Engineer: What is the target, and where does the binder sit?

Analyst: It is the chloroplast phosphatase IMPL1 from Arabidopsis thaliana. The site spans target helices and neighboring strands and loops, which an 85-residue minibinder meets with its first and third helices. All structures and outcomes here are computed rather than measured, so real binding may differ.

Engineer: The target sequence is VLSEVSDQTRYPRIGAKTTGTISPAHLLEVVELAAKTGAEVVMEAVNKPRNITYKGLSDLVTDTDKASEAAILEVVKKNFSDHLILGEEGGIIGDSSSDYLWCIDPLDGTTNFAHGYPSFAVSVGVLYRGNPAAASVVEFVGGPMCWNTRTFSATAGGGALCNGQKIHVSKTDAVERALLITGFGYEHDDAWSTNMELFKEFTDVSRGVRRLGAAAVDMCHVALGIAESYWEYRLKPWDMAAGVLIVEEAGGAVTRMDGGKFSVFDRSVLVSNGVLHPKLLERIAPATENLKSKGIDFSLWFKPEDYHTEL

The starting binder, our first reference, is SPELKEKAEELQEQARELYDRAYWLDREGDYEEALELYKEAIELLLQALRLETDPFERRFIERRIEIYMDWAEHLKELIEEEAEQ

Backbone model:
């Protein structure tokens, strides 16, 4: 019965139901402060030369990433000494029983940063018992001779903001009028091949598909309403934790690419303006189910053993 | 000095409490009251900044002021838009 496939309860919220003992406003202030502090490090680095050896450029990226991370962590620890940090190897940094876990990408879009291409960011998200509670992304725009930033933020239940101004996803209701975004990893596996076919199919039926190279930025563009959707396989928690909350709080929809309930610890994400989500899933979900039938599972891949969640 | 650092921390905590109240007023659509609380919070942070000499602590206070100013500037725009309707 077709009327029973409505979307009224299809996309459960992914943000935390509460921020626990720390108020939403307090978490919001700290995620913004942390992201902006990391972005100061990145801003200093954007003016450094890029016409040096490949090793020198690789060192610039690595040094900037490490310095940004250190600056972000100093803010987090100064404000919340017992909170946990998700490490790059998937383990927990910290030895407390805190419900708060920080997922930090100190430089999202490292290839773009290396080239001076203006699509990279600092992304800071904090989870409460496994669900996004607060988020901030500082996006770099403009490019050489014109670098600037803008700051996206959100709290669960509090709406999404850009530079303090409330933002909302677009109202576009036809895929044919949609601007879409995706990304690709460098391993040419089955998920990569599947997404190449999705890229081809959606290029044919939309206003175009962008492959911009910074997941947090892509999701912020959906939240801002200048793009209608973003999807990608095989992302890591720090790529997604902030952006997904910002999209949801801007009125968008967030799921796994199979249409299931999203968790930051999953390895696939589809975000959209909501209206288009079922239409996008018509192509994306079967492709994702086919990957699952080949033994590729995107569920709870990065969930740390030592972190208590409600998932 | 220890006394000035303690006073600066007290001012910052008072500012956070005002910011927390302004956050909820903003969400409730009470923009004029929220704006006044953001202005008060900024004044407290400016006082804390005058007392603070540690460069790292000064940076944190300055960033908080910037955040509060962004929110206040947006509220001014919302209030102006409502007055024009």
């Amino acid at each position: 019965v077709l009327s029973e496939v409505s979307d009224q309860t299809r996309y459960p919220r992914i943000g935390a139901k509460t921020t626990g003992t720390i108020s939403p406003a307090h978490l919001l202030e700290v995620v913004e402060l942390a992201a902006k502090t990391g972005a100061e490090v990145v801003m200093e680095a954007v003016n450094k030369p890029r016409n040096i050896t490949y090793k020198g450029l690789s060192d610039l990226v690595t040094d900037t990433d490490k310095a940004s991370e250190a600056a972000i962590l100093e803010v987090v620890k100064k404000n919340f000494s017992d909170h946990l940090i998700l490490g790059e190897e998937g383990g927990i940094i910290g030895d407390s029983s805190s419900d708060y876990l920080w997922c930090i990408d100190p430089l999202d879009g490292t290839t773009n940063f290396a080239h001076g291409y203006p699509s990279f960011a600092v992304s800071v998200g904090v989870l409460y018992r496994g669900n996004p509670a607060a988020a901030s992304v500082v996006e770099f725009v403009g490019g050489p001779m014109c670098w600037n930033t803008r700051t996206f933020s959100a709290t669960a239940g509090g709406g999404a903001l850009c530079n303090g101004q409330k933002i909302h996803v677009s109202k576009t209701d036809a895929v044919e009028r949609a601007l879409l975004i995706t990304g690709f990893g460098y391993e040419h596996d089955d998920a990569w091949s599947t997404n190449m076919e999705l890229f081809k199919e959606f290029t044919d039926v939309s206003r175009g598909v962008r492959r911009l190279g910074a997941a947090a930025v892509d999701m912020c563009h959906v939240a801002l309403g200048i793009a209608e959707s973003y999807w990608e396989y095989r992302l890591k928690p720090w790529d997604m934790a902030a952006g997904v909350l910002i999209v949801e709080e801007a009125g968008g929809a967030v799921t796994r690419m199979d249409g299931g309930k999203f968790s930051v610890f999953d390895r696939s994400v589809l975000v959209s303006n909501g209206v288009l989500h079922p239409k996008l899933l018509e192509r994306i979900a079967p492709a994702t189910e086919n990957l699952k039938s080949k033994g590729i599972d995107f569920s709870l891949w990065f969930k740390p053993e030592d972190y208590h969640t409600e998932l | 000095s220890p006394e000035l650092k303690e006073k600066a921390e007290e001012l910052q905590e008072q500012a956070r409490e005002l910011y927390d109240r302004a956050y909820w007023l903003d969400r409730e659509g009470d923009y004029e009251e929220a704006l006044e609380l953001y202005k008060e919070a900024i004044e407290l942070l400016l006082q804390a900044l005058r007392l603070e000499t540690d460069p790292f602590e000064r940076r944190f206070i300055e960033r908080r002021i910037e955040i509060y100013m962004d929110w206040a500037e947006h509220l001014k725009e919302l209030i102006e838009e409502e007055a024009e309707q």

What does R64H/H74S do? In binder helix 3, Arg64 forms a salt bridge with target Glu29, and His74 rests against target Gly164 and Gln165.

Analyst: The design is predicted to bind far more weakly, with no reliable placement on the target. Losing the salt bridge may contribute, but the two mutations cannot be separated.

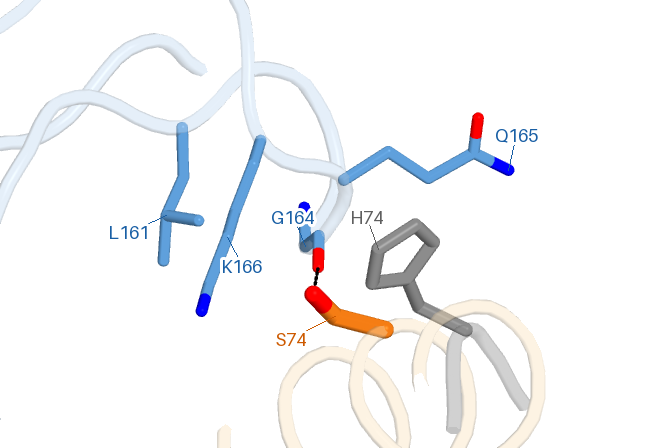
H74S beside target Gly164 and Gln165, with the old side chain gray, the new one orange and target residues blue. These views use one predicted model apiece and draw its polar contacts as dashes; the description keeps to bonds found in a majority of the models.

Engineer: And D70H/H74N? Binder Asp70 pairs with target Lys36, while His74 lies on that Gly164 loop.

Analyst: Predicted binding is about the same, so the reference stays. Both new side chains hydrogen-bond to the backbone of target Asn163, perhaps offsetting the lost salt bridge.

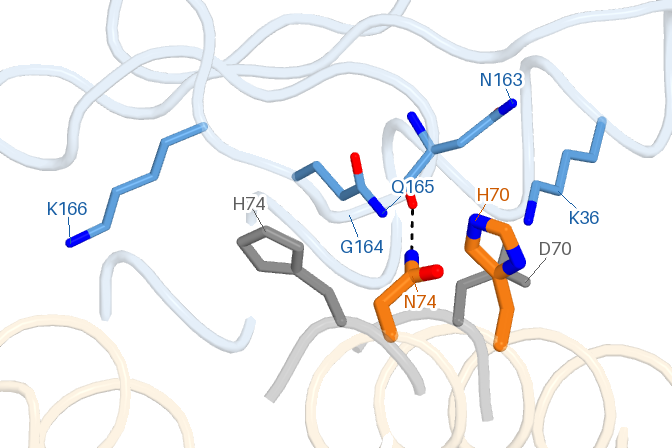
D70H/H74N with target Lys36, Asn163, Gly164 and Gln165.

Engineer: What about Y19M/D70Q? Tyr19, in binder helix 1, touches target Ala25 and Glu29, and Asp70 has its bridge to Lys36.

Analyst: This is predicted to bind more tightly and becomes the reference. Met19 only grazes Ala25, while Gln70 hydrogen-bonds to Lys36 and contacts target Asn163. Binder Trp71 also trades target Leu161 for Glu29 and Glu32. Neither mutation can take the credit alone.

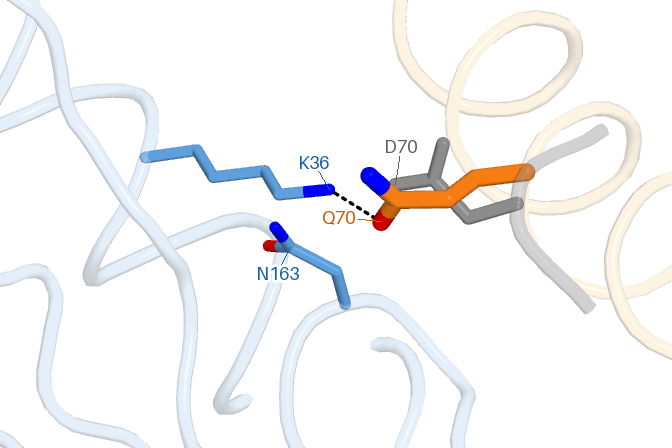
D70Q with target Lys36 and Asn163.

Engineer: Binder Trp71 now lies against target Leu28, Glu29 and Glu32. How does W71H fare?

Analyst: It is predicted to bind more weakly. His71 hydrogen-bonds to Glu32 but gives up the tryptophan's packing, suggesting that the smaller ring covers too little surface.

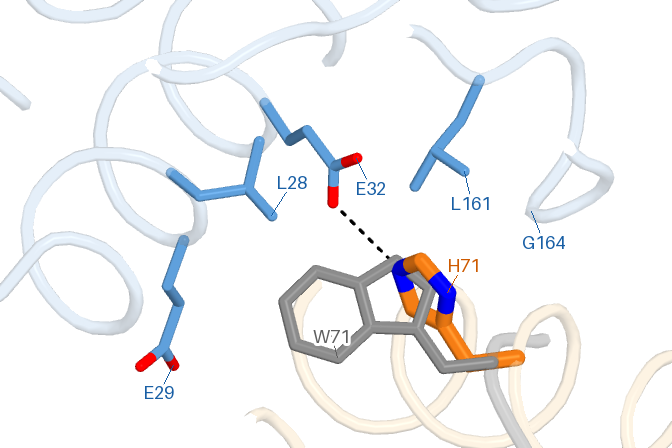
W71H with target Leu28, Glu29 and Glu32.

Engineer: And W71Y, starting from those same contacts?

Analyst: That design is predicted to bind slightly more tightly, and it is carried forward. Tyr71 hydrogen-bonds to target Glu32 and also leans on target Leu161 and Gly164. It probably suits this partly polar patch by combining a broad ring with a hydroxyl.

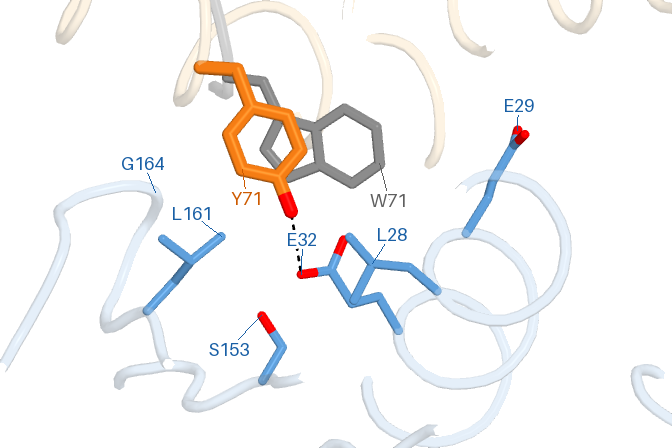
W71Y with target Leu28, Glu32, Leu161 and Gly164.

Engineer: What does H74N do on its own? Binder His74 still touches target Gly164 and Gln165.

Analyst: The binder is predicted to bind more weakly. Asn74 hydrogen-bonds to Gln165 and the backbone of target Asn163 and Gly164, but among other shifts, binder Arg59 loses its bridge to target Glu40 and binder Phe60 leaves target Lys78. Gains at one end may cost fit at the other.

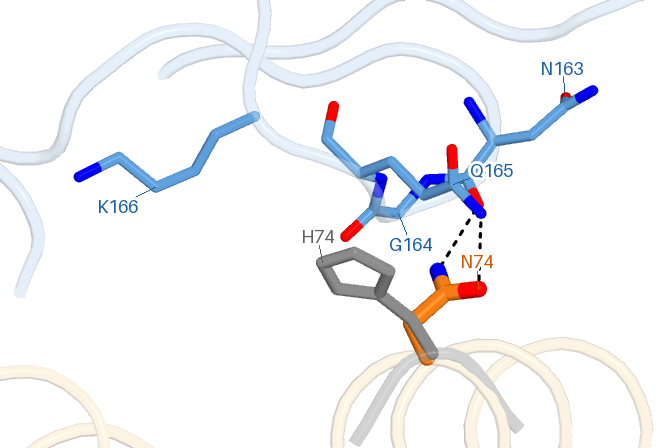
H74N with target Asn163, Gly164 and Gln165.

Engineer: In binder helix 1, Asp20 hydrogen-bonds to target Ser23 and touches Ala25. What about D20M?

Analyst: It is predicted to bind far more weakly, and no convincing bound arrangement emerges. Methionine is a poor hydrogen-bond acceptor compared with a carboxylate, so the link to Ser23 is likely an anchor.

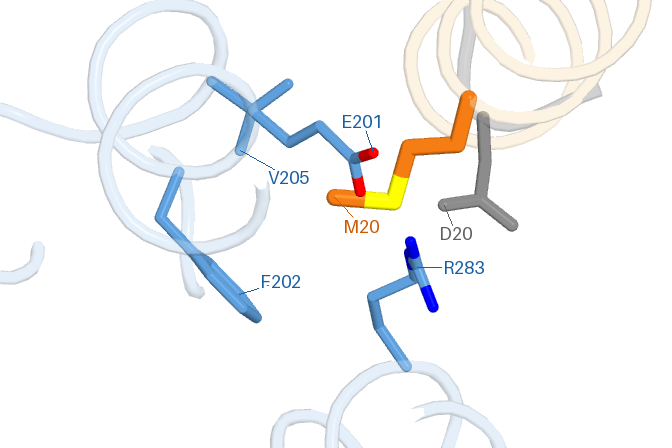
D20M, with the old binder laid onto the new pose, near target Glu201, Phe202, Val205 and Arg283.

Engineer: And Y68N? Tyr68, in binder helix 3, both rests on target Glu29 and hydrogen-bonds to it.

Analyst: This one is predicted to bind more weakly. Asn68 makes no consistent contact with the target, presumably because it is too short to reach Glu29.

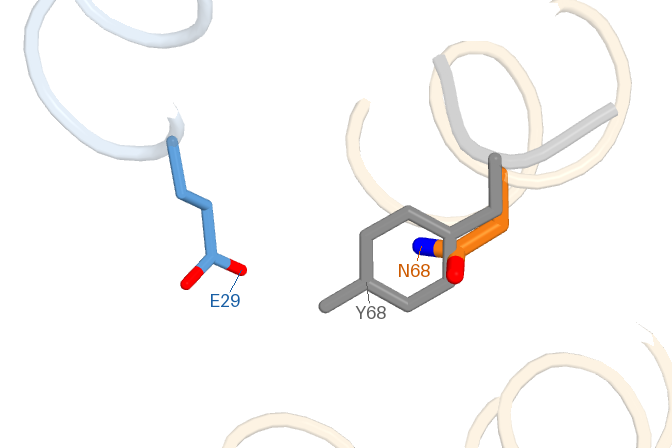
Y68N with target Glu29.

Engineer: How about D20E, at the binder aspartate that meets target Ser23 and Ala25?

Analyst: The design is predicted to bind more tightly and takes over as the reference. Glu20 keeps both contacts, so they alone do not explain the gain. Its extra methylene may let the carboxylate meet Ser23 more comfortably.

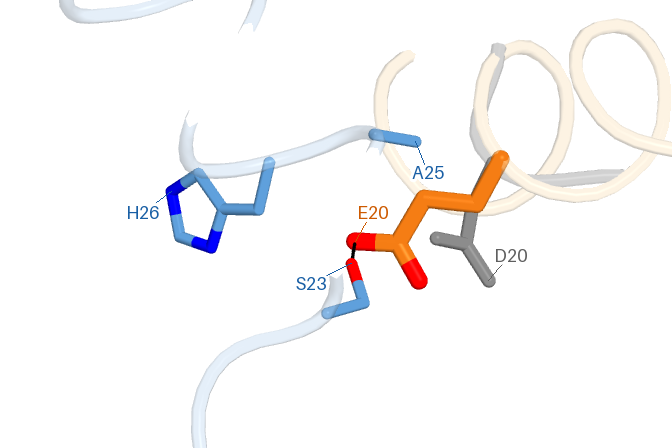
D20E with target Ser23, Ala25 and His26.

Engineer: Phe60, in binder helix 3, sits against target Leu33 and Lys78. What happens with F60E?

Analyst: It is predicted to bind far more weakly. The binder adopts a different pose, with Glu60 just brushing Leu33. A carboxylate probably cannot replace a ring against leucine and the hydrocarbon stem of lysine.

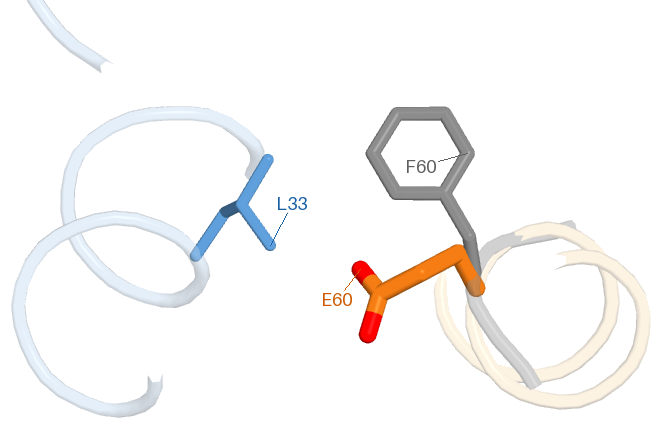
F60E, with the old binder laid onto the new pose, beside target Leu33.

Engineer: And F60H, at the same spot by Leu33 and Lys78?

Analyst: Here the binder is predicted to bind more tightly, so His60 joins the reference. It touches both target residues, as phenylalanine does. A flat but more polar ring may suit the lysine's surroundings, though the contacts do not settle why.

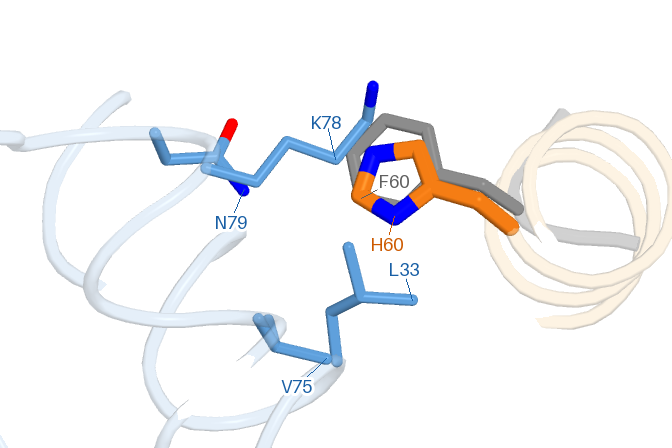
F60H with target Leu33, Val75, Lys78 and Asn79.

Engineer: Phe56, early in binder helix 3, only skims target Glu74. What does F56Y do?

Analyst: That design is predicted to bind far more weakly. The pose changes, and Tyr56 finds no stable partner on the target. The contacts do not explain so large an effect from one hydroxyl.

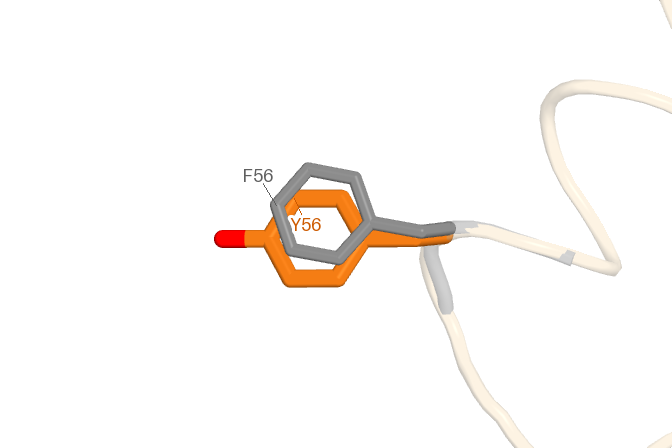
F56Y, with the old binder laid onto the new pose and no target residue close enough to draw.

Engineer: What about Y71Q? Binder Tyr71 hydrogen-bonds to target Glu32 and lies against it, Leu161 and Gly164.

Analyst: It is predicted to bind far more weakly. Gln71 lacks the hydrogen bond and hardly reaches Leu161 and Gly164, while binder Tyr23 loses target Leu28. As with histidine, this suggests a need for a large aromatic side chain.

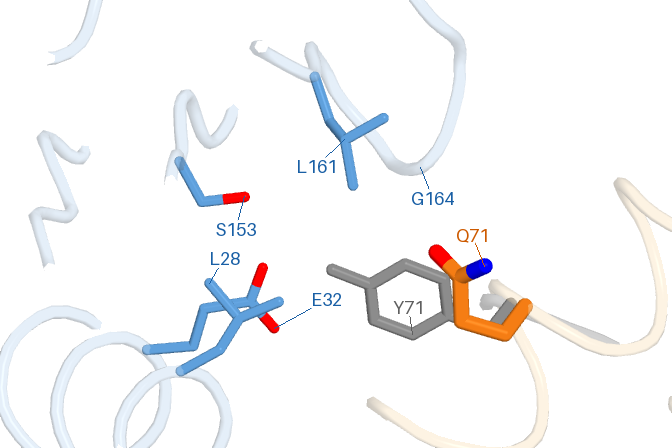
Y71Q with target Leu28, Glu32, Leu161 and Gly164.

Engineer: And F56W, where binder Phe56 has that glancing contact with target Glu74?

Analyst: This is predicted to bind slightly more tightly and becomes the reference. Trp56 hydrogen-bonds to Glu74 and settles against it and target Lys78. The indole may offer a surface and a donor geometry that neither phenylalanine nor tyrosine can.

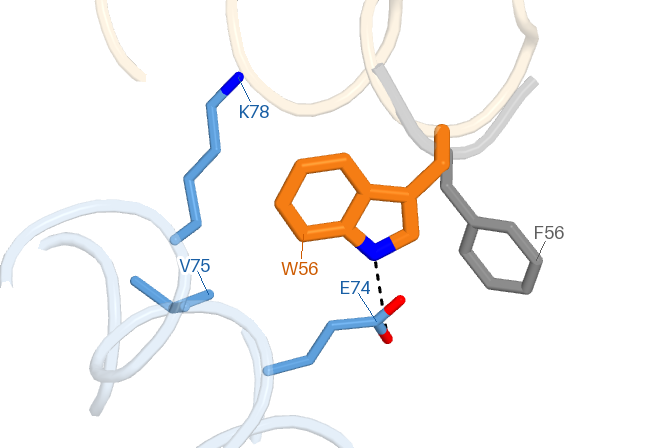
F56W with target Glu74, Val75 and Lys78.

Engineer: How does E20L/Q70S fare? Binder Glu20 hydrogen-bonds to target Ser23 and touches Ala25, and Gln70 rests on target Asn163.

Analyst: The design is predicted to bind far more weakly, and its position on the target is uncertain. That fits the earlier result for a hydrophobic residue at position 20, but Q70S may contribute too.

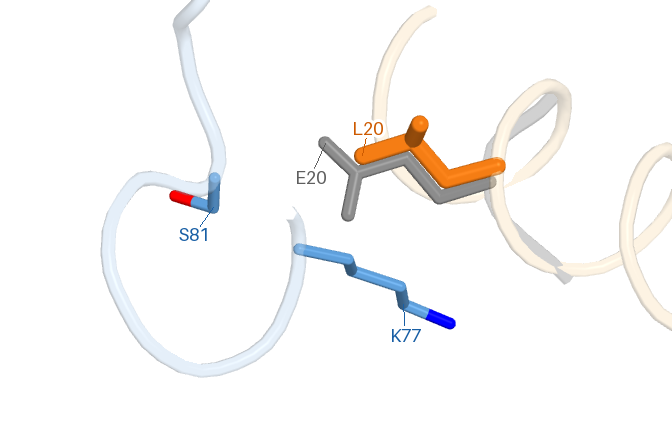
E20L, with the old binder laid onto the new pose, near target Lys77 and Ser81.

Engineer: Which design ranks highest overall?

Analyst: The one carrying Y19M/D20E/F56W/F60H/D70Q/W71Y. It is predicted to bind far more tightly than the start, with a confidently modelled interface. Its sequence is SPELKEKAEELQEQARELMERAYWLDREGDYEEALELYKEAIELLLQALRLETDPWERRHIERRIEIYMQYAEHLKELIEEEAEQ

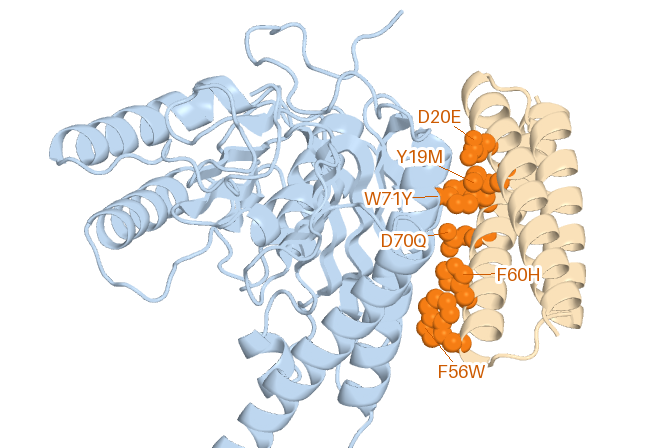
The final complex, with the target pale blue, the binder pale orange and side chains that differ from the start as orange spheres.

Engineer: What does this target want from a binder?

Analyst: On binder helix 1, the predictions favor a carboxylate at position 20, preferably glutamate, facing target Ser23. Nearby, binder Tyr23 and Trp24 cover target Pro24, though neither is varied here.

On helix 3, they favor rings: histidine at 60 and, by a slight margin, tryptophan at 56 around target Lys78, tyrosine at 68 reaching target Glu29, and a large aromatic at 71, best a tyrosine spanning target Glu32 and Leu161. They also favor keeping binder His74 and probably Arg64, while positions 19 and 70 tolerate some change.

They argue against hydrophobic residues at 20, glutamate at 60, tyrosine at 56, and smaller polar side chains at 68, 71 or 74, even when those add hydrogen bonds.